# Side-chain changes in an antibody Fv against an archaeal EthD domain-containing protein

The binder, an antibody Fv, covers a mixed surface on an EthD domain-containing protein from Archaea. Helices form most of this surface, bordered by strands and loops, and it presents nonpolar side chains alongside polar and acidic ones. All structures and outcomes described here come from computation, not from laboratory measurement.

Target sequence: MVKLVLLKKPREGVSRDELIDYLRTVHGPHNSQLPGVDYTLSVQVDPAEEDAIPEDREHYDSSGTVPVDPADTRYDTLEIHEFDSIDDLIAAHSTDHSEEAEQGLHDVIDFEDEIAFVVRDEQLEG

Starting design: VH: QVQLQQSGAELVKPGASVKLSCKASGYIDILDRINWVRQRPEQGLEWIGWIVLLSDYAQYNEKFKGKATLTTDTSSSTAYMQLSRLTSEDSAVYFCARRYRGSGLDYWGQGTLVTVSA VL: DIVMTQSPATLSVTPGDRVSLSCRASQSISAMLHWYQQKSHESPRLLIKYASELASGIPSRFSGSGSGSDFTLSINSVEPEDVGVYYCQNSKKLPYTFGAGTKLELK

Predicted structure:
Amino acid sequence: MVKLVLLKKPREGVSRDELIDYLRTVHGPHNSQLPGVDYTLSVQVDPAEEDAIPEDREHYDSSGTVPVDPADTRYDTLEIHEFDSIDDLIAAHSTDHSEEAEQGLHDVIDFEDEIAFVVRDEQLEG
Amino acid sequence: QVQLQQSGAELVKPGASVKLSCKASGYIDILDRINWVRQRPEQGLEWIGWIVLLSDYAQYNEKFKGKATLTTDTSSSTAYMQLSRLTSEDSAVYFCARRYRGSGLDYWGQGTLVTVSA
Amino acid sequence: DIVMTQSPATLSVTPGDRVSLSCRASQSISAMLHWYQQKSHESPRLLIKYASELASGIPSRFSGSGSGSDFTLSINSVEPEDVGVYYCQNSKKLPYTFGAGTKLELK
């Protein structure tokens, strides 16, 4: 089991709310249809606006949930694409469906600012 | 910075095979693709296919299926293209180029000249 | 396959000219079009991505426009170093396809 972790922030001229709305209503639903994916969207908690997050929070259904300290980061969202294997992850992201997702994201992020990496959970002995 | 270093020129006879290499250095994302592009003398660019550098997942232009075979050596970050049953029509410069996510072909190798001569 | 048609095939210019290069796709590719410059004896270089966004390090005299099936690359004041061949590329559907190129040359 592997997870593609993606951190995003808005491109110049795009607000945090515009990015989040796009991910919730367009990108997330589109990417949830990638073959074999378990997709999760998390929105960074803003300490100054705590009540805005609980009503918009996506459910984490993954053992690999990554805690984010909003005071220490410049990124507004975290996405996890979970797959059974690295081959499944690569195949899903090598489709026309995935290419269309990248075109849509181009309007709201600069891909040079996106942080992306792949992880595997480790069960620790208890 | 990503850099792509291609293998040297090849002079071969019709019917032979050749294996070209493209070594990537610098940071490579697991989803980055190495594309292969042919340019015959005084002609434009033809896309052959791409391969994910850190795996063997590949896609081909149907025109080149059976002609080109794409592989990788993930331990050395090297992509390979084998061209088989060569004819004079295969004489060309062959480029490798990286596609970064959300971009076009943003880094190109220097090209490998393949000359097929009787 | 998506056919990319470029015109003109050759464009002879004087430094300082404003020029436009045309690229047409045989079907809509939205903004999934990239432009490349290839100087003599060099590898192609990414110039414009997604029809209108300059690639890193590309001078601002270059610009791109269009969406759907009709695209234009413009150079607002040609410099001698801009001599070369310019290619457009479909990146919406496999196989990726290139136009035949427009050769930009000095008079």
């Amino acid at each position: 089991m592997v997870k593609l972790v993606l951190l995003k922030k808005p491109r110049e001229g795009v607000s945090r709310d515009e990015l989040i709305d796009y991910l919730r209503t367009v990108h997330g639903p589109h990417n949830s249809q990638l073959p074999g994916v378990d997709y999760t969207l998390s929105v960074q908690v803003d300490p100054a606006e705590e009540d805005a997050i609980p009503e918009d929070r996506e459910h984490y259904d993954s053992s690999g949930t990554v805690p984010v300290d909003p005071a220490d980061t410049r990124y507004d969202t975290l996405e996890i694409h979970e797959f059974d294997s690295i081959d499944d992850l690569i195949a899903a992201h090598s489709t026309d469906h995935s290419e269309e997702a990248e075109q849509g994201l181009h309007d709201v992020i600069d891909f040079e600012d996106e942080i992306a990496f792949v992880v595997r959970d480790e069960q620790l002995e208890g | 910075q990503v850099q792509l270093q291609q293998s040297g020129a090849e002079l071969v006879k019709p019917g032979a095979s050749v294996k070209l290499s493209c070594k990537a250095s610098g940071y490579i994302d697991i989803l980055d693709r190495i594309n292969w592009v042919r340019q015959r003398p005084e002609q434009g660019l033809e896309w052959i296919g791409w391969i994910v550098l850190l795996s063997d997942y590949a896609q081909y232009n149907e025109k080149f299926k059976g002609k080109a075979t794409l592989t990788t050596d993930t331990s050395s970050s090297t992509a390979y293209m084998q061209l088989s049953r060569l004819t004079s029509e295969d004489s060309a410069v062959y480029f490798c180029a990286r596609r970064y996510r959300g971009s076009g072909l943003d880094y190109w190798g220097q090209g490998t000249l393949v000359t097929v001569s009787a | 396959d998506i056919v990319m048609t470029q015109s003109p095939a050759t464009l002879s210019v004087t430094p300082g000219d404003r020029v436009s290069l045309s690229c047409r796709a045989s079907q809509s590719i939205s903004a999934m079009l990239h432009w490349y410059q290839q100087k003599s004896h060099e590898s192609p270089r990414l110039l414009i991505k997604y029809a209108s966004e300059l690639a890193s390090g590309i001078p601002s005299r270059f610009s791109g426009s269009g969406s759907g099936s009709d695209f234009t690359l413009s150079i607002n004041s040609v410099e001698p170093e801009d001599v070369g061949v310019y290619y457009c590329q479909n990146s919406k559907k496999l196989p990726y396809t290139f136009g035949a190129g427009t050769k930009l040359e000095l008079k």

Residues are numbered sequentially along each chain, not by an antibody numbering scheme. Each round modifies the current lead, initially the starting design, and is compared with it.

## Round 1: heavy-chain R33Y

The R33Y form of the binder is predicted to grip the target less tightly, so the starting design remains the lead. Heavy-chain Arg33, in CDR-H1, hydrogen bonds to the backbone of target His93 and forms a salt bridge with target Glu99. Tyrosine keeps the backbone bond and adds one to target Ser94, but cannot pair charges with the glutamate. Contacts gained elsewhere do not make up the difference. The cost may come from the lost charge, the rigid ring, or both.

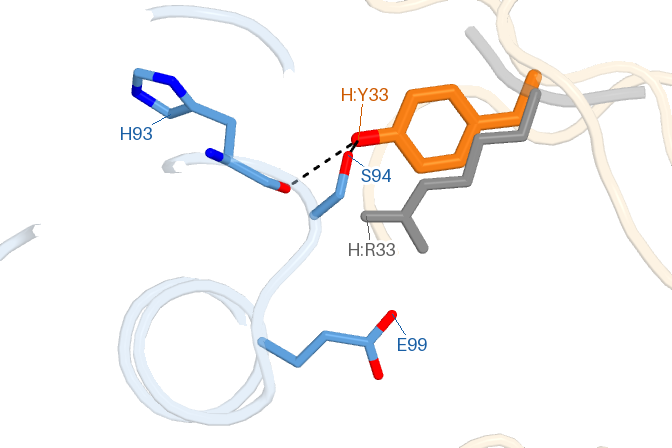
Heavy-chain R33Y beside target His93, Ser94 and Glu99, with the old side chain in gray, the new one in orange and target residues in blue. The close-ups each come from a single predicted structure, whose polar contacts are dashed; only those that persist from model to model count as bonds in the text.

## Round 2: heavy-chain D29F

The D29F variant's modelled grip is tighter than before, and it becomes the current lead. Heavy-chain Asp29, in CDR-H1, only grazes target Ala116, whereas phenylalanine lies against the target's strand residues Leu4, Ala116 and Phe117. A carboxylate is costly to shield from water beside nonpolar groups, so the gain could reflect removal of the charge as much as the added packing.

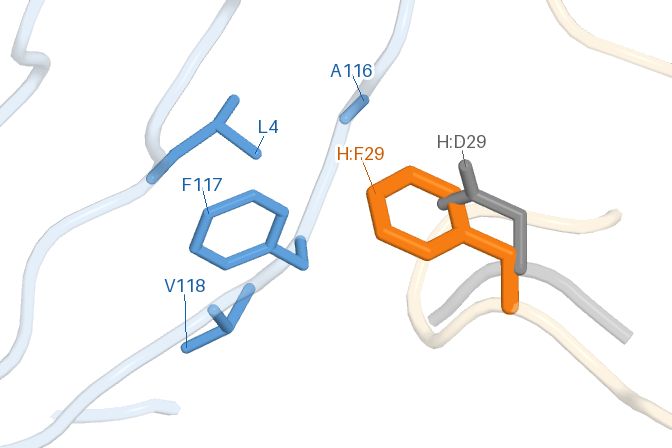
Heavy-chain D29F with target Leu4, Ala116, Phe117 and Val118.

## Round 3: heavy-chain R33Q, light-chain M32S and S56V

These changes render the binder neither more nor less potent in predicted binding, and they are not kept. Heavy-chain Gln33 gives up arginine's bonds to target His93 and Glu99, retaining only a faint contact with the latter. Light-chain Ser32, in CDR-L1, rests against target Gln103 as methionine does and adds a hydrogen bond to it. Light-chain Val56, in CDR-L2, turns a marginal contact with target Glu112 into packing. Gains and losses may cancel, but the arginine is evidently dispensable in this combination.

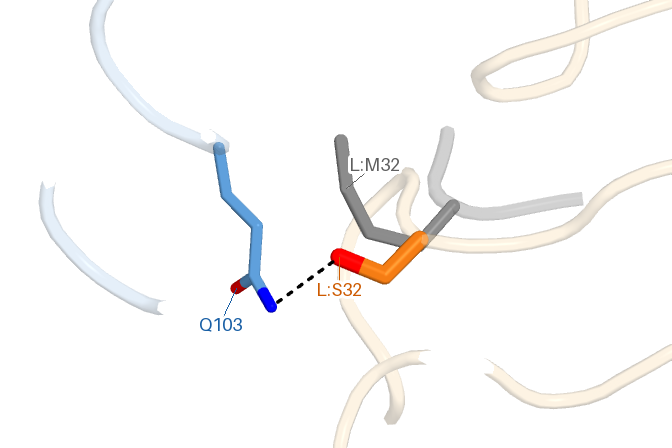
Light-chain M32S with target Gln103.

## Round 4: heavy-chain F29W, Y57S and Y100L

This combination is computed to be affinity-neutral, leaving the current lead in place. Heavy-chain Trp29 holds on to target Ala116 but loses Leu4 and Phe117. In CDR-H2, Ser57 merely brushes the helix where tyrosine meets target Ala91 and Ser94. In CDR-H3, Leu100 lacks tyrosine's hydrogen bond to the backbone of target Phe111 and finds no lasting partner. New contacts elsewhere, including one from light-chain Ser91 to target Gln103, may compensate, but the contacts do not clearly explain the tolerance.

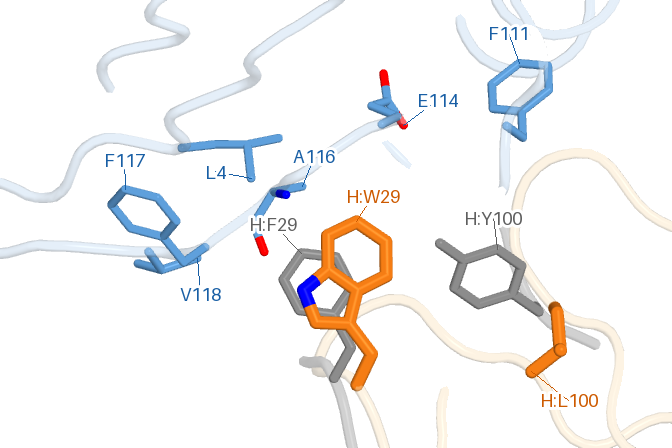
Heavy-chain F29W and Y100L with target Leu4, Phe111, Glu114, Ala116, Phe117 and Val118.

## Round 5: heavy-chain R101D

The R101D variant's predicted affinity appears lower than that of the current lead, and the change is dropped. Heavy-chain Arg101, in CDR-H3, forms salt bridges with target Glu102 and Glu114 and lies against Glu102 and Phe111. Aspartate keeps only the Phe111 contact. It removes a positive charge near target Lys8, but placing a short, acidic side chain by the glutamates probably costs more than that relief is worth.

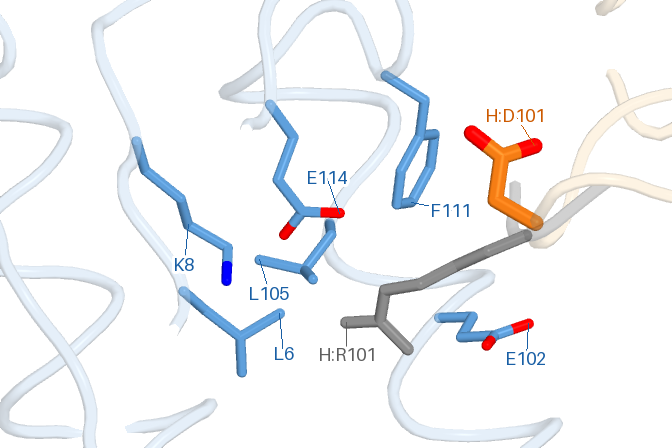
Heavy-chain R101D with target Leu6, Lys8, Glu102, Leu105, Phe111 and Glu114.

## Round 6: heavy-chain F29Y and L31T

The form carrying F29Y and L31T is expected to hold the target less tightly and is set aside. Heavy-chain Tyr29 keeps target Ala116 but not Leu4 or Phe117. Heavy-chain Leu31, also in CDR-H1, spans target Leu89, Ile90 and His93, while the smaller, more polar threonine reaches only His93. Tryptophan at position 29 loses the same contacts in round 4 without a net penalty. This casts suspicion on L31T, although neither change is isolated.

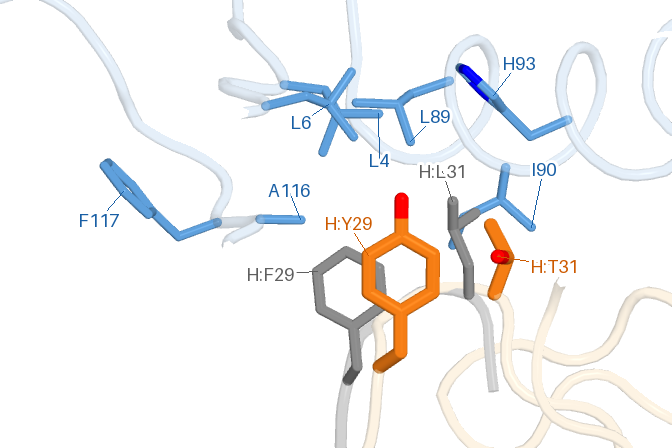
Heavy-chain F29Y and L31T with target Leu4, Leu6, Leu89, Ile90, His93, Ala116 and Phe117.

## Round 7: heavy-chain F29N

The F29N variant's computed grip is no tighter or looser than before, so phenylalanine stays. Heavy-chain Asn29 gives up the ring's packing on target Leu4, Ala116 and Phe117 and only skims Ala116. Its neighbours adjust: heavy-chain Leu31 shifts from target Leu89 and Ile90 to Leu4, and heavy-chain Ile30 picks up Leu89. Asparagine resembles the original aspartate but is neutral, which suggests that the gain in round 2 owes more to removing the charge than to adding a ring.

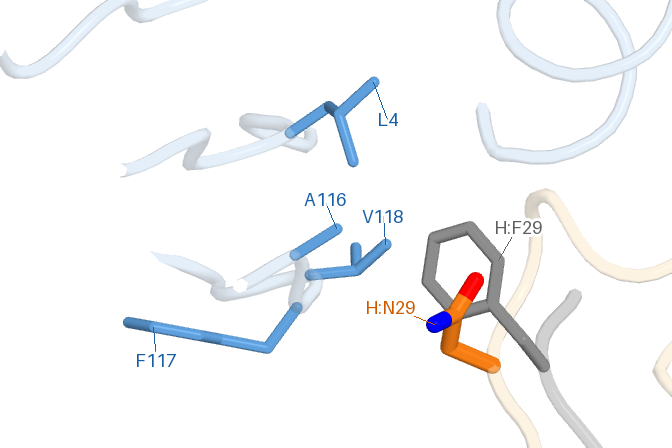
Heavy-chain F29N with target Leu4, Ala116, Phe117 and Val118.

## Round 8: heavy-chain R99K and light-chain E53D

In the prediction, R99K and E53D render the binder more potent at binding the target, and both enter the current lead. Heavy-chain Arg99, in CDR-H3, forms salt bridges with target Glu99 and Glu102, while lysine pairs with Glu102 alone. Light-chain Asp53, in CDR-L2, preserves glutamate's salt bridge to target Arg11 and gives up its contacts with His106. The shorter side chain also no longer sits close to the like charge of target Asp110. Reduced repulsion is a plausible explanation, but the two contributions cannot be separated.

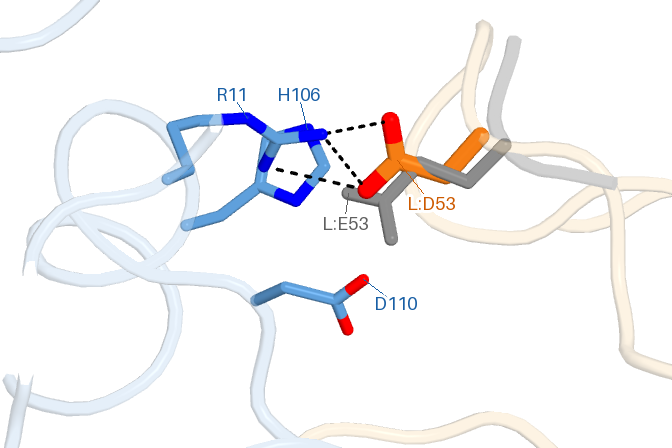
Light-chain E53D with target Arg11, His106 and Asp110.

## Round 9: heavy-chain Y57I, light-chain M32V and L94A

The prediction classes this set as affinity-enhancing, and all three changes are carried forward. Heavy-chain Ile57 retains tyrosine's contacts with target Ala91 and Ser94 and adds Ile90, a natural partner for a branched aliphatic side chain. Light-chain Val32 sits against target Gln103 as methionine does. Light-chain Ala94, in CDR-L3, drops leucine's faint contact with target Asp96.

The backbones of light-chain Ser91 and Lys92 now hydrogen bond to target Gln103, perhaps because the smaller side chains let the loop approach. Some heavy-chain packing is lost elsewhere, and the gain belongs to the set as a whole.

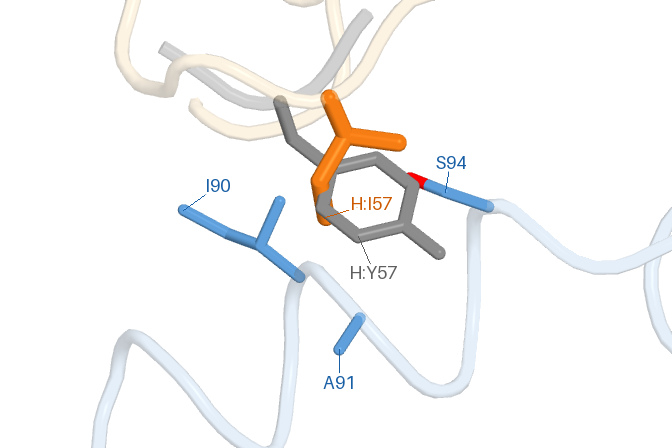
Heavy-chain Y57I with target Ile90, Ala91 and Ser94.

## Round 10: heavy-chain I57V, light-chain K49H and Y50N

This variant's modelled affinity falls below that of the current lead, which is retained. Heavy-chain Val57 loses isoleucine's packing on target Ile90, Ala91 and Ser94, leaving a slight touch on Ser94. In the light-chain framework, His49 lacks lysine's salt bridge to target Glu112. Light-chain Asn50, in CDR-L2, still meets target His106 and adds a backbone hydrogen bond, but offers no ring to lie against it. The salt bridge from heavy-chain Lys99 to target Glu102 also disappears. Any of these losses could contribute.

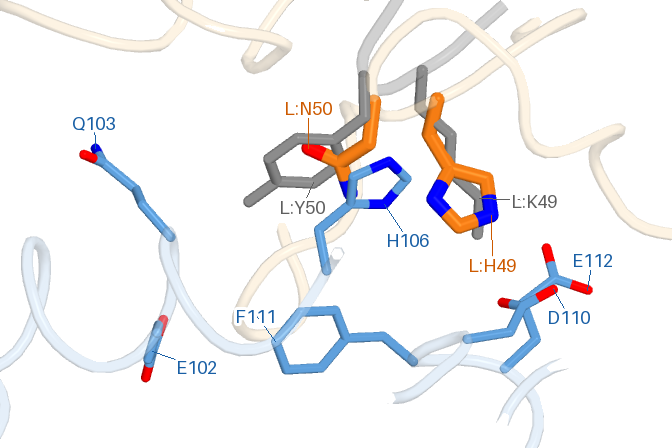
Light-chain Y50N and K49H with target Glu102, Gln103, His106, Asp110, Phe111 and Glu112.

## Round 11: heavy-chain S55T, light-chain Y50S and S56W

This form of the binder is predicted to grip the target far less tightly and is discarded. Heavy-chain Thr55, in CDR-H2, contacts target Ile90 just as serine does. Light-chain Trp56 loses serine's marginal contact with target Glu112 and settles on nothing else. Light-chain Ser50 stays against target His106 and gains a backbone hydrogen bond.

These local differences look modest, but target Glu102 loses both its salt bridge with heavy-chain Lys99 and its hydrogen bond to the backbone of heavy-chain Gly102. One possibility is that the bulk of light-chain Tyr50 helps seat CDR-H3.

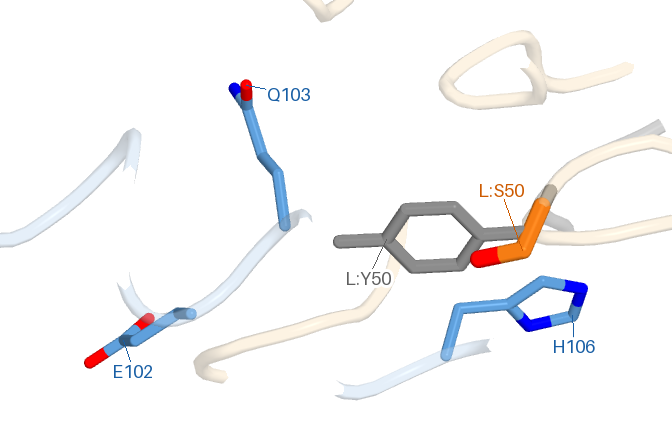
Light-chain Y50S with target Glu102, Gln103 and His106.

## Round 12: light-chain Y96K

The Y96K variant's expected grip is about the same as before, and the change is not adopted. Light-chain Tyr96, in CDR-L3, hydrogen bonds to target Glu99, and lysine converts this to a salt bridge. The charge pair may only repay the cost of desolvating and ordering a flexible side chain, particularly as heavy-chain Arg33 already serves this glutamate.

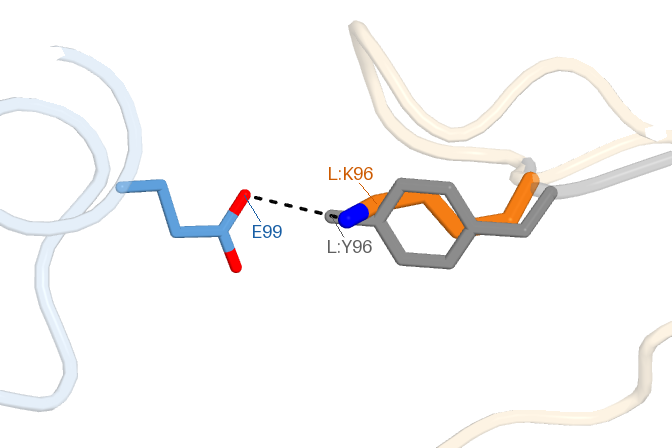
Light-chain Y96K with target Glu99.

## Round 13: heavy-chain G102R and light-chain Y50S

G102R and Y50S render the binder much less potent in modelled binding, and neither is kept. Heavy-chain Arg102, in CDR-H3, forms a salt bridge with target Glu99 and lies against Glu102 and Phe111, but forfeits glycine's backbone hydrogen bond to Glu102. Light-chain Ser50 still contacts target His106. Heavy-chain Lys99 and light-chain Lys49 lose their salt bridges, although heavy-chain Arg101 gains one with target Glu102.

Arginine may crowd a loop suited to glycine. However, Y50S is shared with the large drop in round 11, making the missing tyrosine a common suspect, though it is never tested alone.

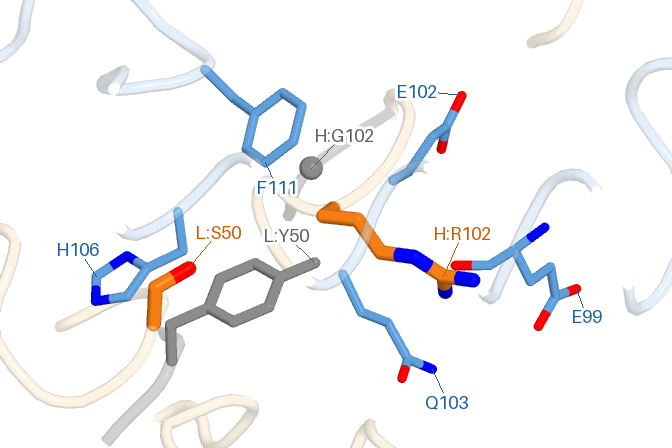
Heavy-chain G102R and light-chain Y50S with target Glu99, Glu102, Gln103, His106 and Phe111.

## Round 14: light-chain A31S and Y96K

The predicted affinity of this variant seems to match that of the current lead, which stays. Light-chain Ser31, in CDR-L1, is as peripheral to target His106 as alanine is. Light-chain Lys96 again replaces tyrosine's hydrogen bond to target Glu99 with a salt bridge. Given round 12, the added hydroxyl at position 31 appears to make little difference.

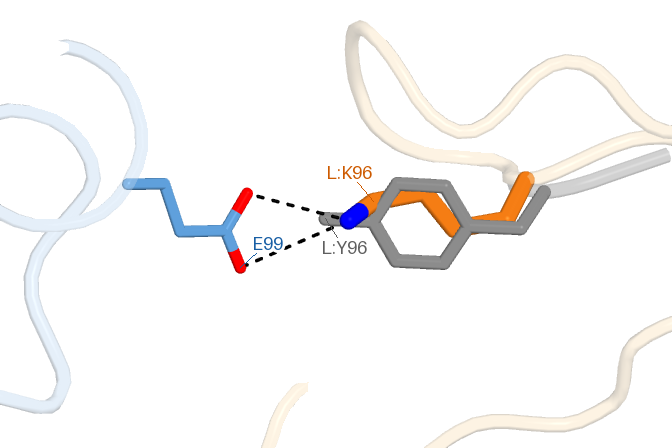
Light-chain Y96K with target Glu99.

## The final design

The best design is the lead from round 9, carrying heavy-chain D29F, Y57I and R99K with light-chain M32V, E53D and L94A. It is predicted to bind far better than the starting design, and its interface is modelled with confidence.

Final design: VH: QVQLQQSGAELVKPGASVKLSCKASGYIFILDRINWVRQRPEQGLEWIGWIVLLSDIAQYNEKFKGKATLTTDTSSSTAYMQLSRLTSEDSAVYFCARKYRGSGLDYWGQGTLVTVSA VL: DIVMTQSPATLSVTPGDRVSLSCRASQSISAVLHWYQQKSHESPRLLIKYASDLASGIPSRFSGSGSGSDFTLSINSVEPEDVGVYYCQNSKKAPYTFGAGTKLELK

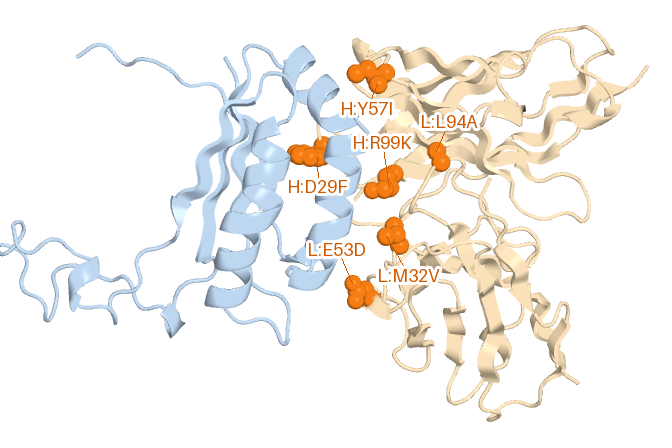
The final complex, with the target in pale blue, the binder in pale orange and side chains that differ from the start as orange spheres.

## What the target wants from a binder

On the nonpolar patch around target Ile90, the predictions favor aliphatic side chains at heavy-chain Ile30, Leu31 and Ile57. Heavy-chain position 29, beside target Ala116, prefers an uncharged residue, which need not be aromatic.

Across the acidic region, they favor positive charges: heavy-chain Arg33 facing target Glu99, heavy-chain Lys99 facing Glu102, heavy-chain Arg101 facing Glu114, and light-chain Lys49 facing Glu112. The best design also keeps heavy-chain Gly102, whose backbone bonds to target Glu102. Toward the edge, it places light-chain Tyr50 against target His106, the short light-chain Asp53 against Arg11, and the compact light-chain Val32 beside Gln103. Several of these preferences rest on combined changes.

The predictions argue against aspartate at heavy-chain positions 29 and 101 and tyrosine at heavy-chain position 33. More tentatively, they disfavor shrinking heavy-chain Leu31 or light-chain Tyr50, or enlarging heavy-chain Gly102. An additional salt bridge to target Glu99 brings no computed advantage by itself.